Reading the interface between a nanobody and a ferredoxin domain

The surface this nanobody covers is mostly loops, bordered by helices and strands, and mixes aromatic, aliphatic and charged side chains. It belongs to a 2Fe-2S ferredoxin-type domain-containing protein from Actinomycetes.

Target sequence: MRVEPLGVTIEVSPGETLIEAAWREGFDWPTVCYGQAQCAVCHVRVLDGVENLAPPESEEGDAIRTLLGARAGRLGEIRLACRLEVTGGAVVEKRGVRRS

Starting nanobody: QVQLVESGGGLVQAGGSLRLSCAASGFTSDDLAMGWYRQAPGKQRELVAAIDWGDYTLYADFVEGRFTISRGNAKNTVYLQMNSLSVEDTAVYYCATVYRNPYHLPEQYWGQGTQVTVSS

Predicted structure:
């Protein structure tokens, strides 16, 4: 998983979410709900490799719709890093990701 | 020790405004991602607004442009400007953050809350 604009690669293990992998690799990732899919602050825009992302479960889709509304449709493919599992290479955009 | 302290709650008439403040102390970072939540009697706690350390903001749909979250000059303080208040906005308002203590994974921290009561 490549993360822009920071320009880093984060290795997401099977069964691990993107935010968990980011924490394990020593990155700070914006969130206020600690990965409970209640705040959408962790959201990313998928730039490439959508086919290599596990499909969202209903909880994630509901949170995106409720908290981001029409904004989600205008931003393209939106996922929550706290629910995002990866099966292959992909690129996401998340402002505010930084090395701890 | 780390703590979050909310202030600025009170009683206000419908259509009125309040400004809530959340001050963070004891954290080793000076810019936190922070959020405002509210809980009305008999309801679940729900997100109102959030701001990340890059000042990107996010609002729940029910805010409908009435509230504005902002960060103060001291980056460890955030505000919630609430305008056009209605009775449905009556709740305890909490601020929260996620913060990494040394040698630990990140943890969530909450303030004790401040009461907002909107009267007709």
């Amino acid at each position: 998983m490549r993360v822009e604009p920071l320009g880093v690669t984060i290795e997401v293990s099977p069964g691990e979410t993107l935010i968990e992998a980011a924490w394990r690799e020593g990155f700070d990732w914006p969130t206020v709900c600690y990965g409970q899919a209640q705040c959408a602050v962790c959201h990313v825009r998928v730039l490439d490799g959508v086919e290599n992302l596990a499909p969202p479960e209903s909880e994630e889709g509901d949170a995106i719709r409720t908290l981001l509304g029409a904004r989600a449709g205008r931003l393209g493919e939106i996922r929550l890093a706290c629910r995002l599992e990866v099966t292959g290479g992909a690129v996401v955009e998340k402002r505010g990701v930084r090395r701890s | 020790q780390v703590q979050l302290v909310e202030s600025g709650g009170g009683l206000v008439q419908a259509g009125g405004s309040l400004r809530l403040s959340c001050a963070a102390s004891g954290f080793t970072s000076d810019d936190l991602a922070m959020g405002w939540y509210r809980q009305a009697p008999g309801k679940q706690r729900e997100l109102v607004a959030a701001i990340d350390w890059g000042d990107y903001t996010l609002y729940a749909d029910f805010v409908e442009g009435r509230f504005t979250i902002s960060r103060g000059n001291a980056k460890n303080t955030v505000y919630l400007q609430m305008n056009s208040l209605s009775v449905e906005d009556t709740a305890v308002y909490y601020c929260a953050t996620v913060y990494r203590n040394p040698y630990h994974l990140p943890e969530q921290y909450w303030g004790q809350g401040t009461q907002v009561t909107v009267s007709s």

All structures and outcomes here are computed predictions, with no experiment behind them. Numbering runs sequentially along each chain rather than following an antibody scheme. Each design is made from, and compared with, the best so far, called the parent sequence.

Q: Is binding gained or reduced with Val98 to Asn and Leu105 to Val in the binder's CDR3? Val98 rests against target Thr31, Val32 and Tyr34; Leu105 has no lasting contact.

A: Reduced, the prediction says. The binder cannot be placed reliably, perhaps because a polar amide suits that largely nonpolar patch poorly.

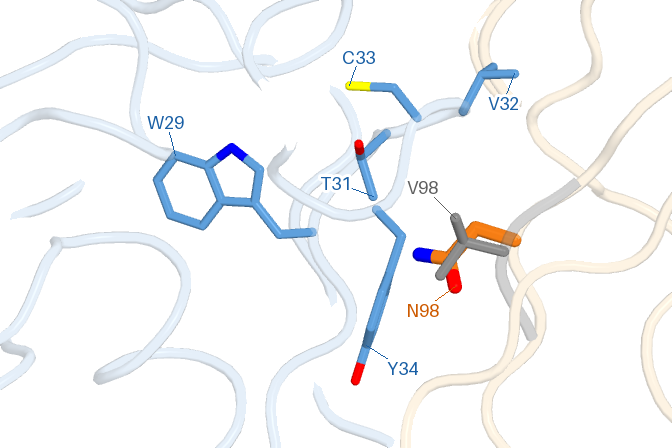
Val98 to Asn near target Thr31, Val32 and Tyr34, with the old side chain gray, the new orange and target residues blue. Only one of the repeated predictions is pictured each time, with dashes for its possible hydrogen bonds; the discussion ignores those that don't recur across predictions.

Q: What happens with Asp31 to Thr, Tyr59 to Thr and Arg100 to Asn? Asp31 forms a salt bridge with target Arg98, Tyr59 grazes target Leu67, and Arg100 hydrogen-bonds to the backbone of target Trp23.

A: Predicted binding stays about level, and the parent sequence is kept. Thr31 makes a backbone hydrogen bond to target Arg98 and Asn100 bonds to target Asp28, so new polar contacts may offset those lost.

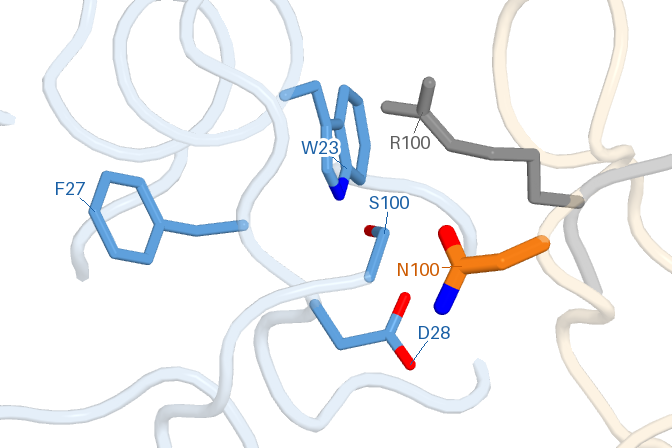
Arg100 to Asn near target Trp23 and Asp28.

Q: I need a binder at least as good as the parent sequence. Does Gly35 to Asp with Ala50 to Leu and Glu107 to Leu qualify? Gly35 and Ala50 brush target Val32, and Glu107 brushes target Tyr34.

A: No, it is predicted to fall far short, with no dependable binding position. Larger side chains at 35 and 50 may crowd the interface.

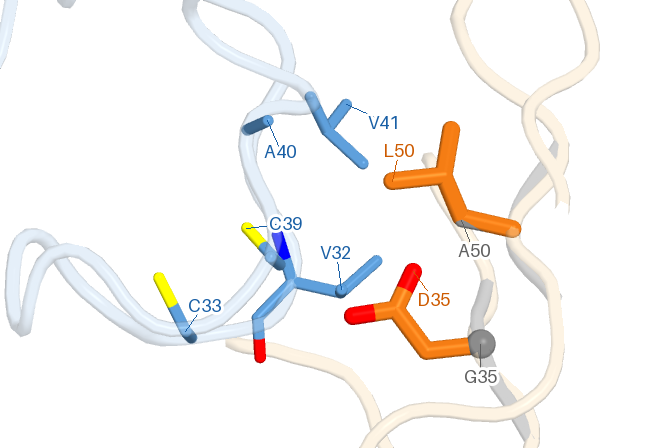
Ala50 to Leu and Gly35 to Asp, overlaid on the parent complex near target Val32 and Val41.

Q: Do Thr97 to Ile and Glu107 to Tyr raise or lower binding? The old residues only skim target Val32 and Tyr34, respectively.

A: They lower it, as modelled. No trustworthy complex emerges, and those faint contacts do not explain why.

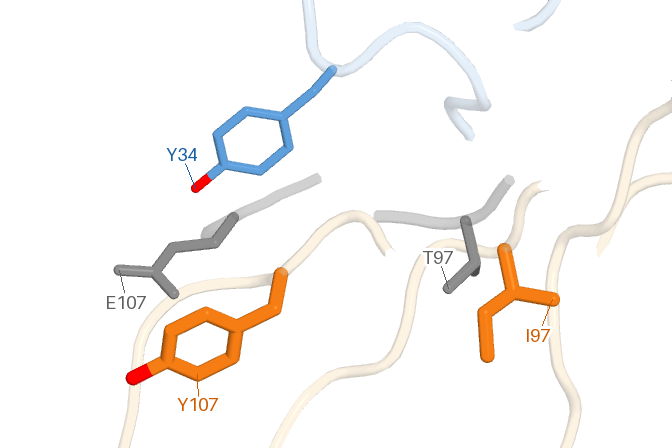
Glu107 to Tyr and Thr97 to Ile, with target Tyr34.

Q: What follows from Met34 to Ile in CDR1 and Gly54 to Asp in CDR2? Met34 just reaches target Val32, while Gly54 has no regular partner.

A: Predicted binding improves, and both substitutions are carried forward. Ile34 still grazes target Val32, and Asp54 grazes target Gly96. Binder Asp61 gains a backbone hydrogen bond with target Thr66, but some contacts with target Arg71 and Tyr34 disappear, leaving the cause unclear.

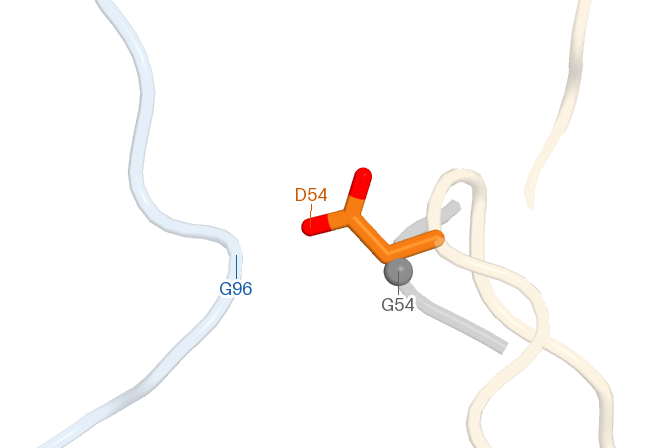
Gly54 to Asp beside target Gly96.

Q: Does Trp53 to Met with Pro106 to Tyr at least match the parent sequence? Trp53 covers target Asp28, Trp29, Pro30, Gly96 and Arg98, hydrogen-bonding to the Gly96 backbone. Pro106 lies against target Trp23 and Tyr34.

A: No, computed binding is far worse. Tyr106 adds hydrogen bonds, but Met53 keeps only target Pro30, and binder Arg100 loses contacts. A flexible methionine probably cannot replace the broad indole ring and its hydrogen-bond donor.

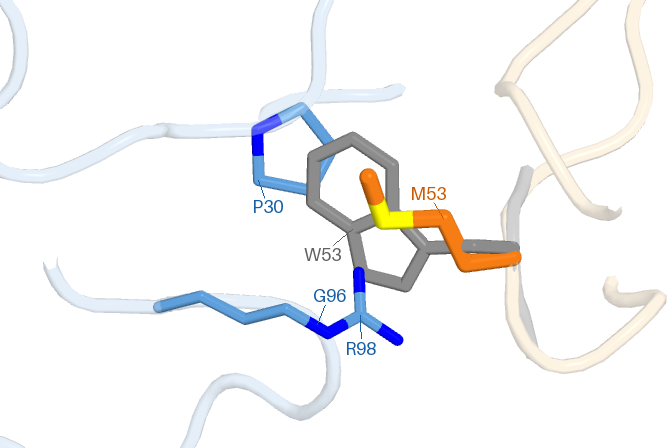
Trp53 to Met near target Pro30, Gly96 and Arg98, with the old binder overlaid on the new complex.

Q: Is binding gained or reduced with Asp52 to Arg and Arg100 to Lys? Asp52 skims target Pro30. Arg100 pairs with target Asp28 and hydrogen-bonds to target Trp23, Phe27 and Ser100.

A: Greatly reduced in the prediction, with no reliable placement. Reversing the charge near the target's basic residues may be responsible, or lysine may fail to reproduce arginine's contacts.

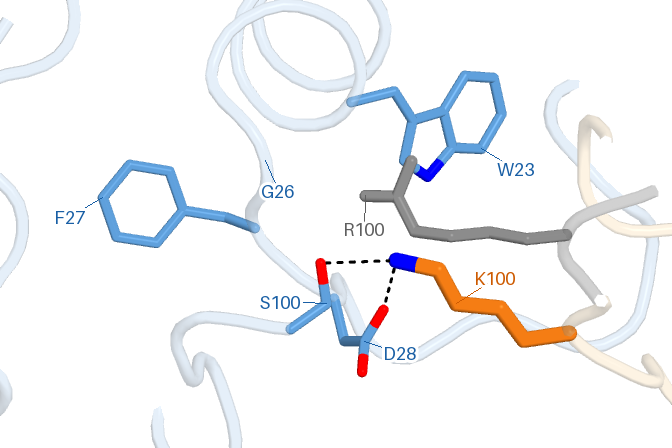
Arg100 to Lys near target Trp23, Phe27 and Asp28.

Q: What happens when the binder carries Ala33 to Trp and Pro106 to Leu? Ala33 lightly meets target Thr31 and Val32; Pro106 sits against target Trp23 and Tyr34.

A: Binding is expected to deteriorate sharply, and the arrangement becomes uncertain. Tryptophan may be too bulky here, while losing proline may loosen CDR3.

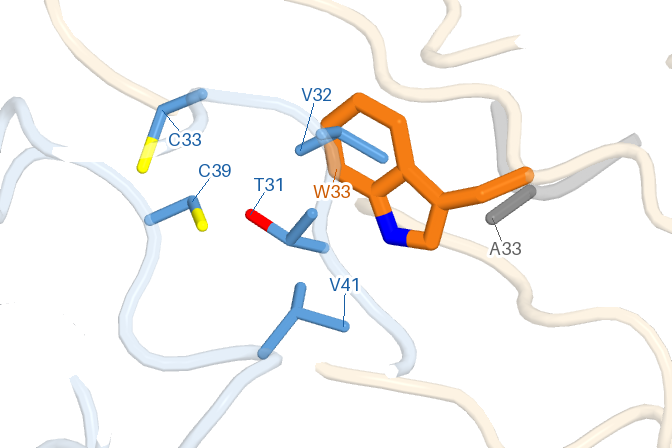
Ala33 to Trp, overlaid on the parent complex near target Thr31 and Val32.

Q: Does Arg100 to Phe with His104 to Gly clear the bar set by the parent sequence? Arg100 holds its polar network around target Trp23 and Asp28; His104 makes no consistent contact.

A: Yes, it is predicted to surpass it, and becomes the parent sequence. Phe100 lies against target Trp23, Asp28 and Trp29, and binder Pro106 regains a backbone hydrogen bond to target Tyr34. An aromatic ring plausibly suits the two tryptophans, though Gly104, grazing target Asp28 and Ser100, may help the loop settle.

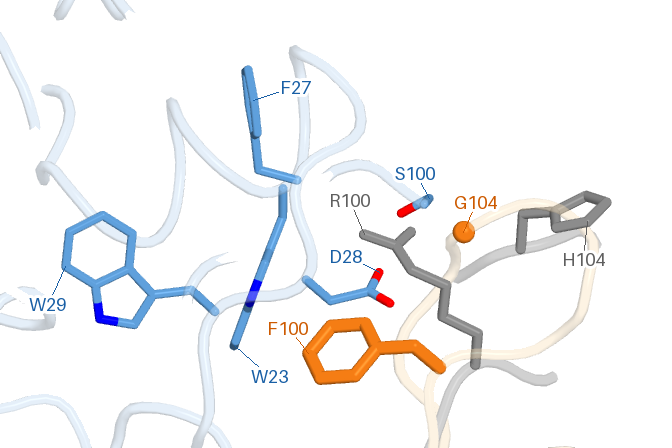
Arg100 to Phe and His104 to Gly near target Trp23, Asp28 and Trp29, with the old binder overlaid on the new complex.

Q: Does binding rise or fall with Tyr56 to Trp and Phe100 to Leu? Tyr56 leans on target His43 and Arg71, and Phe100 on target Trp23, Asp28 and Trp29.

A: Modelled binding falls steeply. Trp56 meets target Val41, His43 and Leu68, binder Leu58 loses target Leu68, and Leu100 misses target Trp29. The larger ring may displace its neighbour, while leucine may cover too little surface.

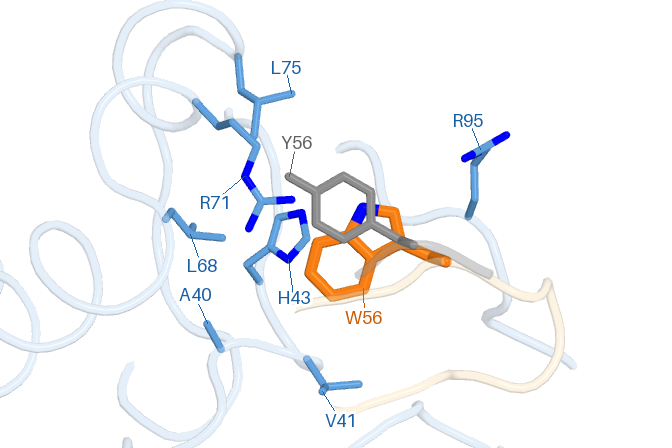
Tyr56 to Trp near target Val41, His43 and Leu68.

Q: How does binding respond to Ala33 to Tyr and Asp54 to Glu? Ala33 brushes target Thr31, Val32 and Val41; Asp54 now hydrogen-bonds to the backbone of target Gly96.

A: It is predicted to worsen greatly, without a credible complex. Crowding at 33 is again plausible, although the longer glutamate could also disturb the hydrogen bond.

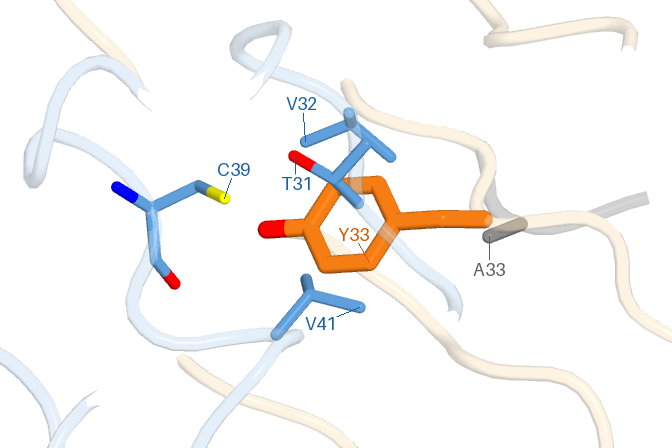
Ala33 to Tyr, overlaid on the parent complex near target Thr31, Val32 and Val41.

Q: Can Trp53 to Phe with Leu58 to Tyr keep up with the parent sequence? Trp53 spans target Asp28, Pro30, Gly96 and Arg98; Leu58 touches target Ala40, Val41 and Leu68.

A: No, it falls far behind in the prediction. Tyr58 adds a hydrogen bond to target His43, but Phe53 loses target Asp28 and Pro30, and both hydrogen bonds to target Gly96 vanish. The smaller ring seems unable to bridge the two target loops.

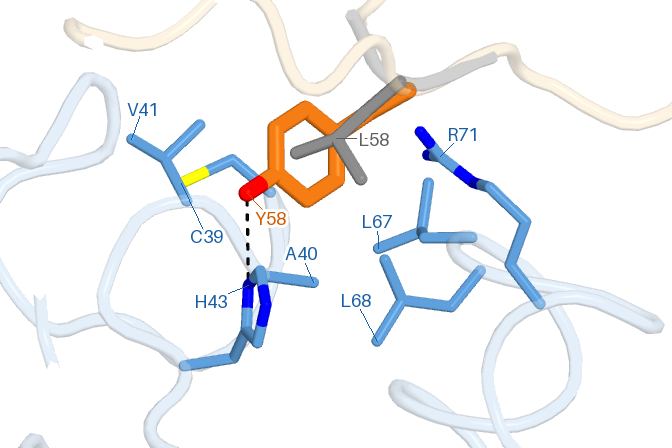
Leu58 to Tyr near target Val41, His43 and Leu68.

Q: Is binding gained or reduced with Trp53 to Ile and Pro106 to Leu? Trp53 bridges those loops, and Pro106 contacts target Trp23 and Tyr34.

A: Much reduced, as computed, with no settled placement. Both substitutions remove well-connected rings, so either could be responsible.

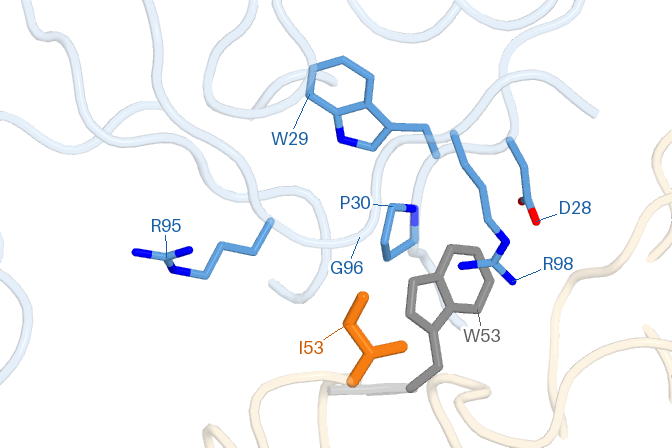
Trp53 to Ile near target Pro30, Gly96 and Arg98.

Q: What happens with Ala33 to Val, Phe100 to Arg and Leu105 to Arg? Ala33 skims the patch around target Val32, Phe100 meets target Trp23, Asp28 and Trp29, and Leu105 has no stable partner.

A: Predicted binding deteriorates. Val33 presses against target Pro30 and Val32, Arg100 recovers its polar network, and Arg105 stays unengaged. The cost may lie in losing target Trp29, or in binder Tyr56 leaving target His43 and Arg71.

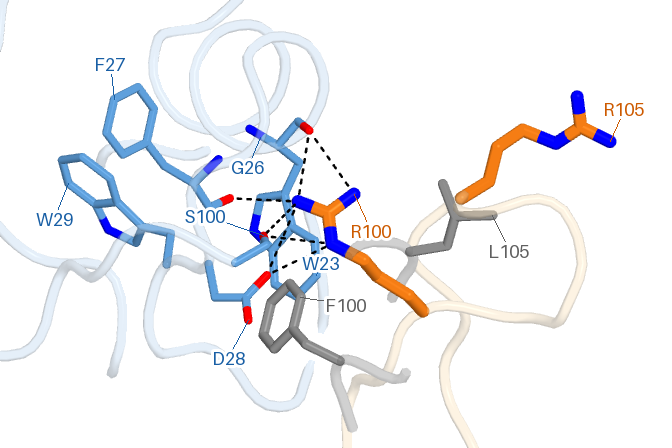
Phe100 to Arg and Leu105 to Arg, with target Trp23, Asp28 and Trp29.

Q: Is a design with Tyr56 to Phe, Leu58 to Val and Tyr59 to Phe as good as the parent sequence? Tyr56 contacts target His43 and Arg71, Leu58 contacts target Ala40, Val41 and Leu68, and Tyr59 grazes target Thr66, Leu67 and Arg71.

A: Yes, it is predicted to be better, and all three are kept. Phe56 nestles against target His43, Leu68 and Leu75, Val58 meets target Leu67, and Phe59 remains peripheral. Nonpolar side chains of these sizes probably fit the helical leucines well, though their separate effects are unknown.

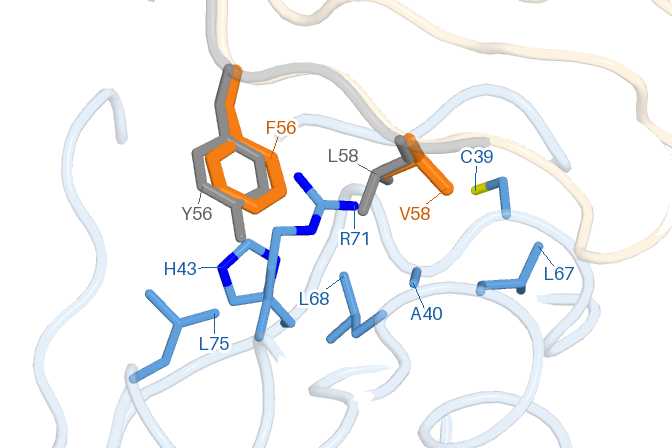
Tyr56 to Phe and Leu58 to Val near target His43, Leu67, Leu68 and Leu75.

Q: Do Ala33 to Pro and Phe100 to Arg raise or lower binding? Ala33 lightly touches target Thr31, Val32 and Val41; Phe100 rests on target Trp23, Asp28 and Trp29.

A: They lower predicted binding. Pro33 makes closer contact and new salt bridges form, but Arg100 misses target Trp29, and binder Trp53 loses target Asp28, Pro30 and its hydrogen bond to Gly96. The added charge pairs apparently do not repay those losses.

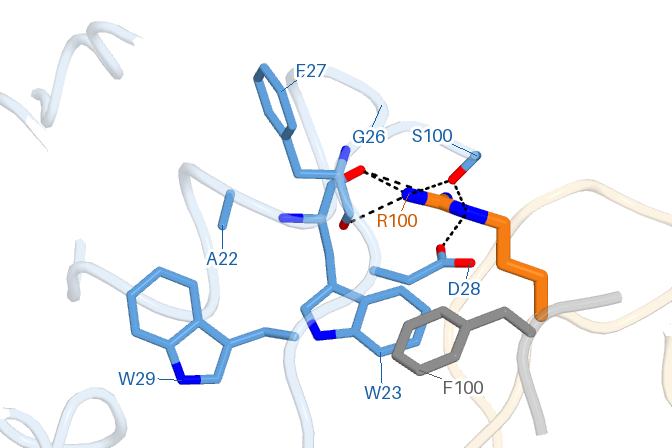
Phe100 to Arg near target Trp23, Asp28, Trp29 and Ser100.

The best design overall combines Met34 to Ile, Gly54 to Asp, Tyr56 to Phe, Leu58 to Val, Tyr59 to Phe, Arg100 to Phe and His104 to Gly. It is predicted to bind far better than the start, with a confidently modelled interface.

Its sequence: QVQLVESGGGLVQAGGSLRLSCAASGFTSDDLAIGWYRQAPGKQRELVAAIDWDDFTVFADFVEGRFTISRGNAKNTVYLQMNSLSVEDTAVYYCATVYFNPYGLPEQYWGQGTQVTVSS

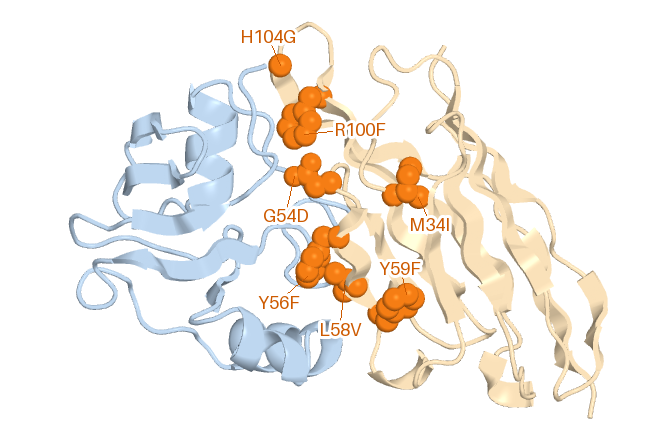
The final complex, with the target pale blue, the binder pale orange and side chains that differ from the start as orange spheres.

For this target, the predictions favor a largely nonpolar interface secured by backbone hydrogen bonds. In CDR2, Trp53 bridges two target loops and, with Asp54, bonds to target Gly96, while Phe56 and Val58 meet the helical leucines. In CDR3, Phe100 covers target Trp23 and Trp29, and Val98, Pro106 and Gln108 gather around target Tyr34. Framework Tyr37 and Leu47 add contacts with target Val32 and Cys39.

The predictions disfavor designs that replace Trp53 or Pro106, put bulk at binder positions 33, 35 or 50, make 98 polar, reverse the charge at 52, or trade Phe100 for a salt bridge. Because the substitutions come in groups, each of these preferences remains an inference.